Interviewer: The N-terminal methionine of YafQ, an mRNA interferase from Lactobacillales, sits where the two chains of our antibody Fv meet.

The target is: MKIEQTPSFKRDFKKLKKKHYDMNELKKAVETLVVQDSQRLMTKYKDHALKGQWKGYRELHIEGDWLLIYKINHEAIILTLVRTGSHDELL

The starting design is: VH: EVQLVQSGAEVKKPGASVKVSCKASGYTFTKHDMHWVRQAPGQGLEWIGGIIILFDITVYRRKFQGRVTMTADTSTSTVYMELSSLRSEDTAVYYCAREGDYPGLDVWGQGTLVTVSS VL: DVQVTQSPSSLSASVGDRVTITCRSSQSPSYLNVKPLSSWYLHKPGKAPQLLIYEDSKRASGVPDRFSGSGSGTDFTLTISSLQPEDFATYYCMQALFMSFTFGQGTKVEIK

This is the structural model for those sequences.
Amino acid sequence: MKIEQTPSFKRDFKKLKKKHYDMNELKKAVETLVVQDSQRLMTKYKDHALKGQWKGYRELHIEGDWLLIYKINHEAIILTLVRTGSHDELL
Amino acid sequence: EVQLVQSGAEVKKPGASVKVSCKASGYTFTKHDMHWVRQAPGQGLEWIGGIIILFDITVYRRKFQGRVTMTADTSTSTVYMELSSLRSEDTAVYYCAREGDYPGLDVWGQGTLVTVSS
Amino acid sequence: DVQVTQSPSSLSASVGDRVTITCRSSQSPSYLNVKPLSSWYLHKPGKAPQLLIYEDSKRASGVPDRFSGSGSGTDFTLTISSLQPEDFATYYCMQALFMSFTFGQGTKVEIK
């Protein structure tokens, strides 16, 4: 499968790394998407579809107010990491 | 030319570990996932697991979970598969195989025979 | 676990015959409604497997047009329109869903 990162995601990633966020927790969330562990996505990560201007995108909660916004090509070809960071900064 | 070159044959005793290497050339190493597939004597192909090299994300078939580790060294364009707690049924030819631009294993290594015998 | 059942397990055929091999997957619909994709491989003793078909129906580079793939979802078919002497081999289907790959048990195509 292909994992892509938007320019915005790359900026978000660098910002959070400078703030000493535990980037292993982001990696664990992405791994959970890659293996399609639906129970863990629904329960631990509270994964759900976004609405309004974010229609077609999904978000999950890594921990606390830390979000990952992502998109999946419905053909299972591409996982796009779109944004990551706090709710107030992204939404 | 895209190539995958694997380390040589190994003979191991039950309970040991084996580490097989796969050196990639001819493409941008981090742009393609790497998979490991084995074939035991008289058996079909069996997927073991794969690594998304750019993100260092590994996925293993459940039956190998806890016994297999896949790693990548981007400085040498080499992927490794280590299988621990070896059993006689782990005797097989082990292949590394690159995932192409779409799901599918488009380039294969030459295979590495691992023999587990007492 | 996903199982992929290949049919037939073996067949005997003559040069020029049309050969059809089918695979059926036990895959349930994914949580994110992600479509599984199939691929097909040729394997001869002492050689590495060779990709024939990817994304259900696309031929890999250098694969002759007598090989065609069809189907989607849980049912996949490989067709060889006119079998050639070099096509006697074992054929495997594989289903991919994200990083999870599952091979069928193989179909041995033998000379009649």
């Amino acid at each position: 499968m292909k994992i892509e990162q938007t320019p915005s995601f790359k900026r978000d990633f660098k910002k959070l790394k400078k703030k000493h966020y535990d980037m292993n927790e982001l990696k664990k969330a992405v791994e959970t998407l890659v293996v399609q562990d639906s129970q863990r996505l629904m329960t631990k990560y509270k994964d759900h579809a976004l609405k309004g201007q974010w229609k077609g995108y999904r978000e999950l909660h890594i921990e606390g107010d830390w979000l990952l916004i992502y998109k999946i090509n419905h053909e299972a070809i591409i996982l796009t990491l779109v944004r990551t960071g706090s709710h107030d900064e992204l939404l | 030319e895209v190539q995958l070159v694997q380390s040589g044959a190994e003979v191991k005793k039950p309970g040991a570990s084996v580490k097989v290497s796969c050196k990639a050339s001819g493409y941008t190493f981090t742009k393609h996932d790497m998979h490991w597939v084995r074939q035991a004597p008289g058996q079909g192909l069996e997927w073991i697991g794969g690594i998304i090299i750019l993100f260092d994300i590994t996925v293993y078939r459940r039956k190998f979970q806890g016994r297999v580790t896949m790693t990548a060294d981007t400085s040498t364009s080499t992927v490794y598969m280590e299988l621990s707690s070896l059993r006689s049924e782990d005797t097989a030819v082990y292949y590394c195989a690159r995932e192409g631009d779409y799901p599918g294993l488009d380039v294969w290594g030459q295979g590495t025979l691992v023999t587990v015998s007492s | 676990d996903v199982q992929v059942t290949q049919s037939p397990s073996s067949l005997s055929a003559s040069v020029g015959d049309r050969v059809t091999i089918t695979c059926r997957s036990s895959q349930s619909p994914s949580y994110l409604n992600v479509k599984p994709l199939s691929s097909w491989y040729l394997h001869k003793p002492g050689k590495a497997p060779q990709l024939l078909i990817y994304e259900d129906s696309k031929r890999a580079s250098g694969v002759p047009d007598r090989f065609s793939g069809s189907g989607s979802g849980t049912d996949f078919t490989l067709t060889i329109s006119s079998l050639q002497p070099e096509d006697f081999a074992t054929y495997y289907c594989m289903q991919a869903l994200f990083m999870s790959f599952t091979f069928g048990q193989g179909t041995k195509v033998e000379i009649k």

What surrounds that methionine?

Designer: All structures and binding outcomes here come from computation, not measurement. With residues numbered sequentially along the heavy chain (HC), light chain (LC) and target, HC Ile52, LC Phe98 and LC Met99 surround target Met1. HC Asp33 and Glu99 hydrogen-bond to its backbone. This design is our baseline.

Interviewer: What does HC Lys31Glu/LC Tyr31Lys do?

Designer: Predicted binding is far weaker. In CDR-L1, the tyrosine lies against target Ser38, Leu41 and Met42 and hydrogen-bonds to Asp47, whereas lysine only grazes Ser38 and Met42. The CDR-H1 swap loses a faint touch on target Lys2, and packing around Met1 thins. The lost ring probably matters, but the swaps aren't separated.

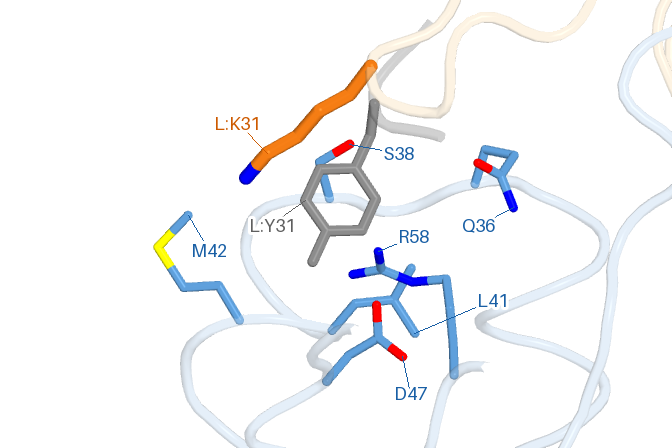
LC Tyr31Lys, with the old side chain gray, the new one orange, and target residues including Leu41, Met42 and Asp47 blue. These views use one predicted model apiece and draw its polar contacts as dashes; the text counts only contacts that most of the models share.

Interviewer: And HC Ile52Trp, in CDR-H2?

Designer: That variant is much less likely to bind, by the model. Isoleucine nestles among target Met1, Ile3 and Val34, while tryptophan yields no reliable placement of the antibody. The indole may be too bulky.

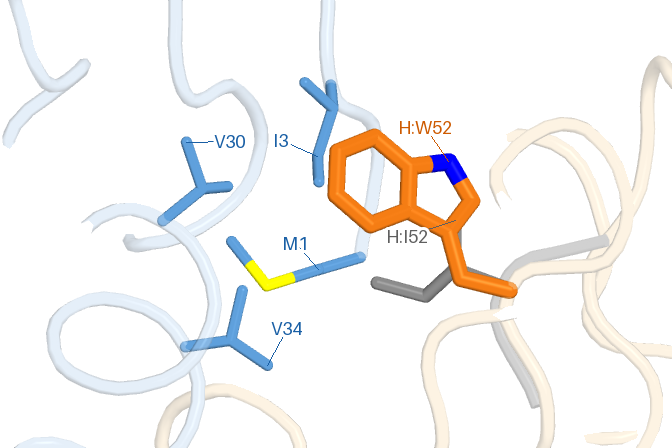
HC Ile52Trp, overlaid on the baseline pose beside target Met1, Ile3 and Val34.

Interviewer: HC Ile57Met, in the same loop?

Designer: It's a poorer predicted binder. Both side chains rest against target Lys27, Val30 and Glu31, so the contacts don't explain the drop.

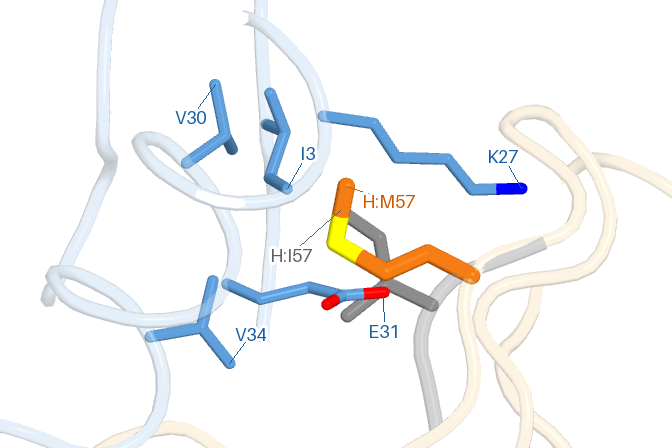
HC Ile57Met beside target Lys27, Val30 and Glu31.

Interviewer: What about HC Asp33Tyr, in CDR-H1?

Designer: The modelled interaction gets weaker. Tyrosine keeps the hydrogen bond to target Met1's backbone and adds one to Ile3's, but HC Ile52 and LC Met99 lose their packing against Met1. The ring may crowd its neighbours.

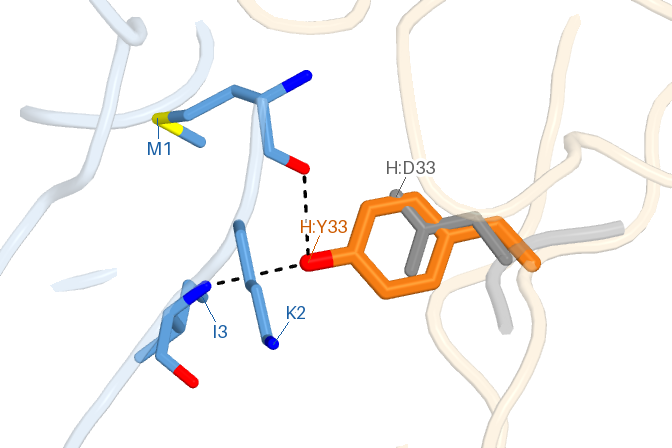
HC Asp33Tyr with target Met1, Lys2 and Ile3.

Interviewer: How does HC Ile52Phe/LC Phe98Asn fare?

Designer: Predicted binding is much weaker, and no dependable complex emerges. Both original residues touch target Met1, and LC Phe98, in CDR-L3, also meets target Gln36 and Ile72. Crowding on one side, lost hydrophobic cover on the other, or both could be responsible.

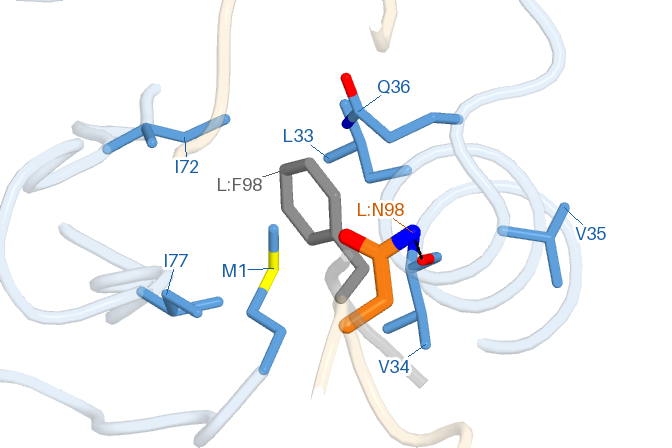
LC Phe98Asn near target Met1, Gln36 and Ile72.

Interviewer: And LC Tyr31Trp?

Designer: It's less likely to bind, by the model. Tryptophan still reaches target Ser38 and Leu41 but gives up Met42 and the Asp47 hydrogen bond, while LC Leu32 loses target Gln36 and Ile72. Tyrosine's size and hydroxyl seem to fit better.

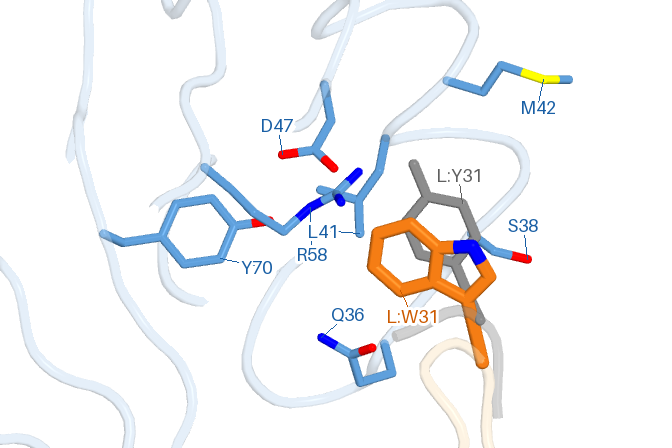
LC Tyr31Trp among target Ser38, Leu41, Met42 and Asp47.

Interviewer: What happens with HC Ile57Glu?

Designer: The variant is a far poorer predicted binder, with no trustworthy pose. Isoleucine touches target Lys27, Val30 and Glu31. A carboxylate could pair with the lysine, but plausibly suffers beside the nonpolar valine and like-charged glutamate.

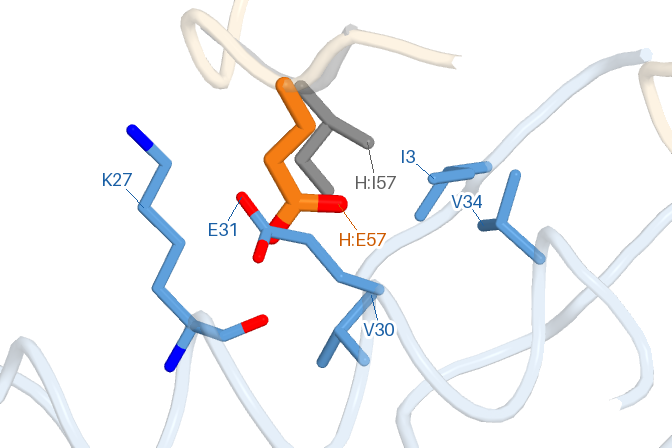
HC Ile57Glu, overlaid on the baseline pose near target Lys27, Val30 and Glu31.

Interviewer: LC Tyr31Lys/Leu32Glu?

Designer: Predicted binding is weaker. The lysine holds none of tyrosine's contacts steadily. The glutamate trades leucine's packing against target Gln36, Arg58 and Ile72 for a salt bridge to Arg58, apparently too little compensation.

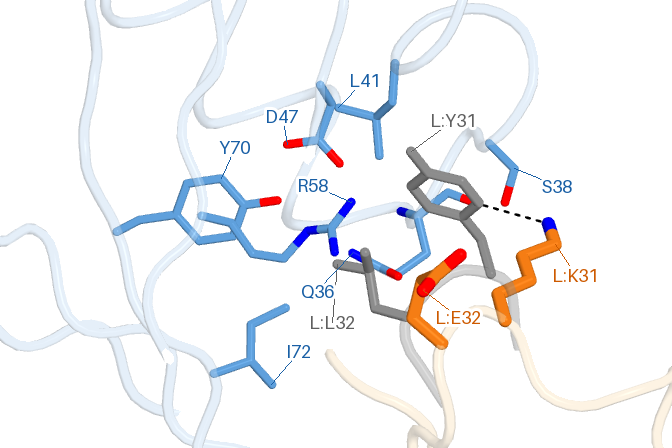
LC Tyr31Lys/Leu32Glu with target Leu41, Asp47, Arg58 and Ile72.

Interviewer: What of HC Phe55Thr/Tyr102Ser?

Designer: The modelled interaction gets far weaker. Phenylalanine in CDR-H2 covers target Ile3 and Gln5, which threonine merely brushes, and HC Ile52 loses target Met1. HC position 102, in CDR-H3, has no lasting contact either way, so I suspect the phenylalanine's loss, though no variant isolates it.

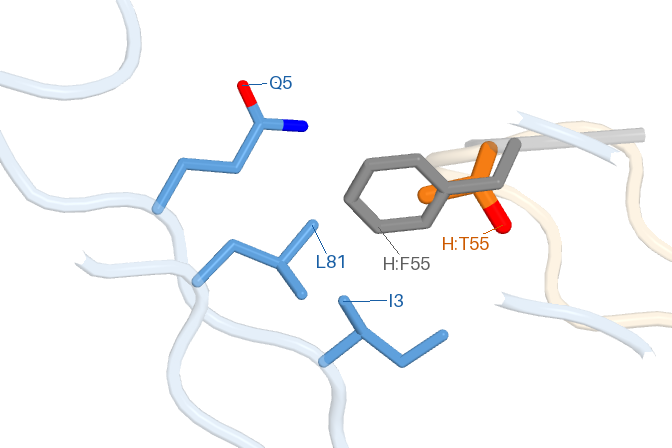
HC Phe55Thr beside target Ile3, Gln5 and Leu81.

Interviewer: And HC Asp33Gly/Asp56Ser?

Designer: Predicted binding is about the same. Glycine drops the bond to target Met1, serine loses the salt bridge and hydrogen bond to target Lys27, and HC Ile57 leaves target Val30. Those polar links may add little net benefit, or the swaps may offset each other. The baseline stays.

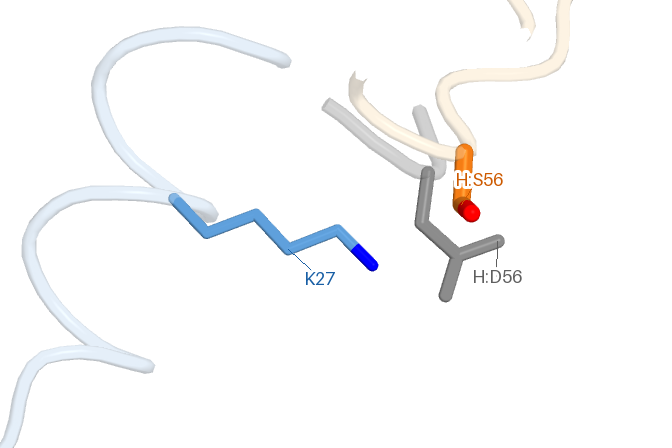
HC Asp56Ser next to target Lys27.

Interviewer: How about HC Ile52Val?

Designer: It's about as likely to bind, by the model, and isn't kept. The shorter side chain retains target Ile3 but loses Met1 and Val34. HC Phe55 picks up target Leu81, which may compensate.

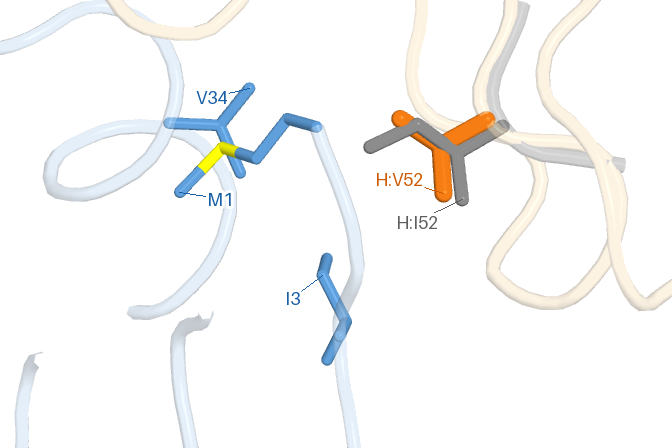
HC Ile52Val with target Met1, Ile3 and Val34.

Interviewer: What does LC Asn33Gln/Leu97Asn do?

Designer: Predicted binding is stronger, and this becomes the baseline. LC Asn33 only skims target His74, whereas Gln33 makes a backbone hydrogen bond with it. In CDR-L3, Asn97 hydrogen-bonds to target Gln36, where leucine has no stable contact. LC Tyr31 also gains packing against target Asp47. The added polar links may seat the light chain better, but neither swap can take sole credit.

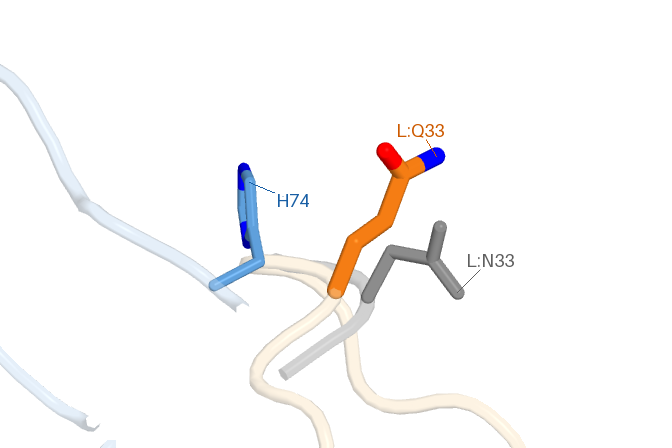
LC Asn33Gln beside target His74.

Interviewer: HC Pro103Ser, in CDR-H3?

Designer: The modelled interaction is essentially unchanged, so proline stays. It leans on target Ile77, which serine hardly reaches, suggesting that contact contributes little.

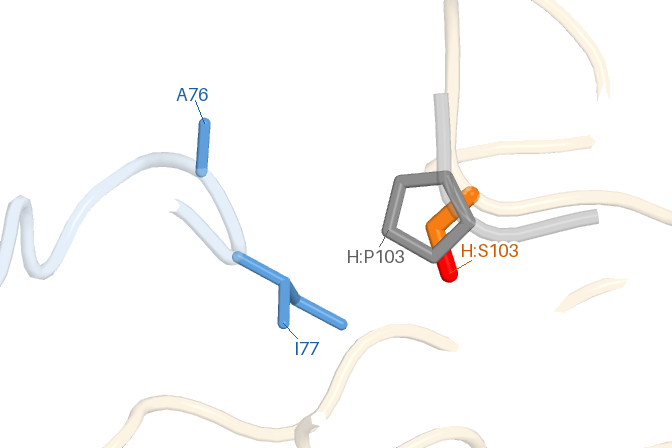
HC Pro103Ser near target Ala76 and Ile77.

Interviewer: And HC Ile52Val on this baseline?

Designer: Now it's a poorer predicted binder. Valine loses target Met1 and Val34 and only grazes Ile3. The backbone hydrogen bond from HC Lys31 to target Lys2 goes too, as does light-chain packing against target Asp47 and Gln36. No new contact appears this time, which may explain the difference.

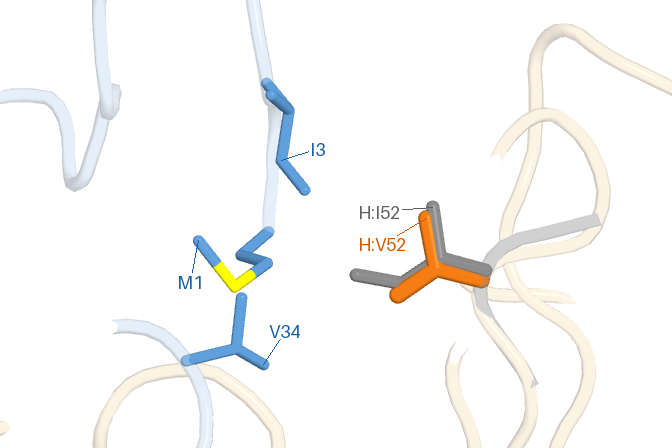
HC Ile52Val beside target Met1, Ile3 and Val34.

Interviewer: What about HC Asp33Asn?

Designer: The variant is more likely to bind, by the model, and the swap is carried forward. The neutral amide hydrogen-bonds to target Met1's backbone, as aspartate does, while HC Lys31 loses its bond to target Lys2. These contacts don't account for the gain.

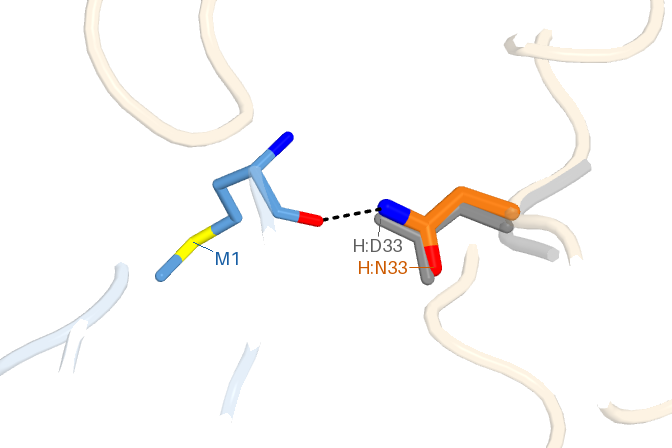
HC Asp33Asn next to target Met1.

Interviewer: And LC Ser100Asn, in CDR-L3?

Designer: Predicted binding holds about level. Serine makes no consistent contact and asparagine just skirts target Val35, so the position looks peripheral. Serine stays.

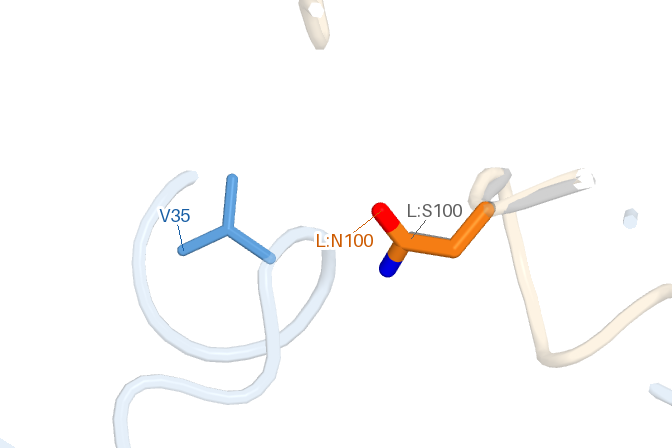
LC Ser100Asn near target Val35.

Interviewer: Which design comes out best overall?

Designer: The one carrying HC Asp33Asn and LC Asn33Gln/Leu97Asn. It's a far better predicted binder than the start, with a confidently modelled interface.

Its sequence is: VH: EVQLVQSGAEVKKPGASVKVSCKASGYTFTKHNMHWVRQAPGQGLEWIGGIIILFDITVYRRKFQGRVTMTADTSTSTVYMELSSLRSEDTAVYYCAREGDYPGLDVWGQGTLVTVSS VL: DVQVTQSPSSLSASVGDRVTITCRSSQSPSYLQVKPLSSWYLHKPGKAPQLLIYEDSKRASGVPDRFSGSGSGTDFTLTISSLQPEDFATYYCMQANFMSFTFGQGTKVEIK

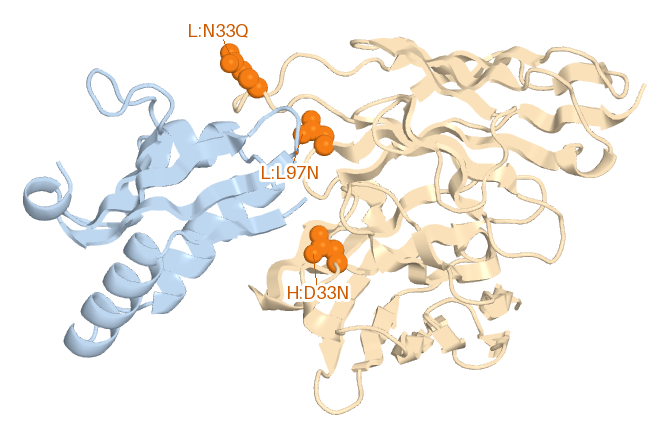
The whole final complex, with the target pale blue, the binder pale orange, and side chains that differ from the start as orange spheres.

Interviewer: So what does this target want from a binder?

Designer: The predictions favor a snug hydrophobic enclosure of target Met1, Ile3 and Val34, built from isoleucines at HC 52 and 57, phenylalanines at HC 55 and LC 98, and LC Met99. HC Asn33 and Glu99 supply polar partners for the target's N-terminal backbone. Alongside, they favor LC Tyr31 reaching target Asp47, LC Leu32 against target Leu41, Arg58 and Ile72, and the pair LC Gln33 and Asn97, bonding to target His74 and Gln36.

They argue against bulky rings at HC 33 or 52, methionine or glutamate at HC 57, tryptophan at LC 31, and trading packed aromatic side chains for small polar or charged ones. Even trimming HC Ile52 to valine can cost predicted binding, and a new hydrogen bond or salt bridge need not repay lost packing.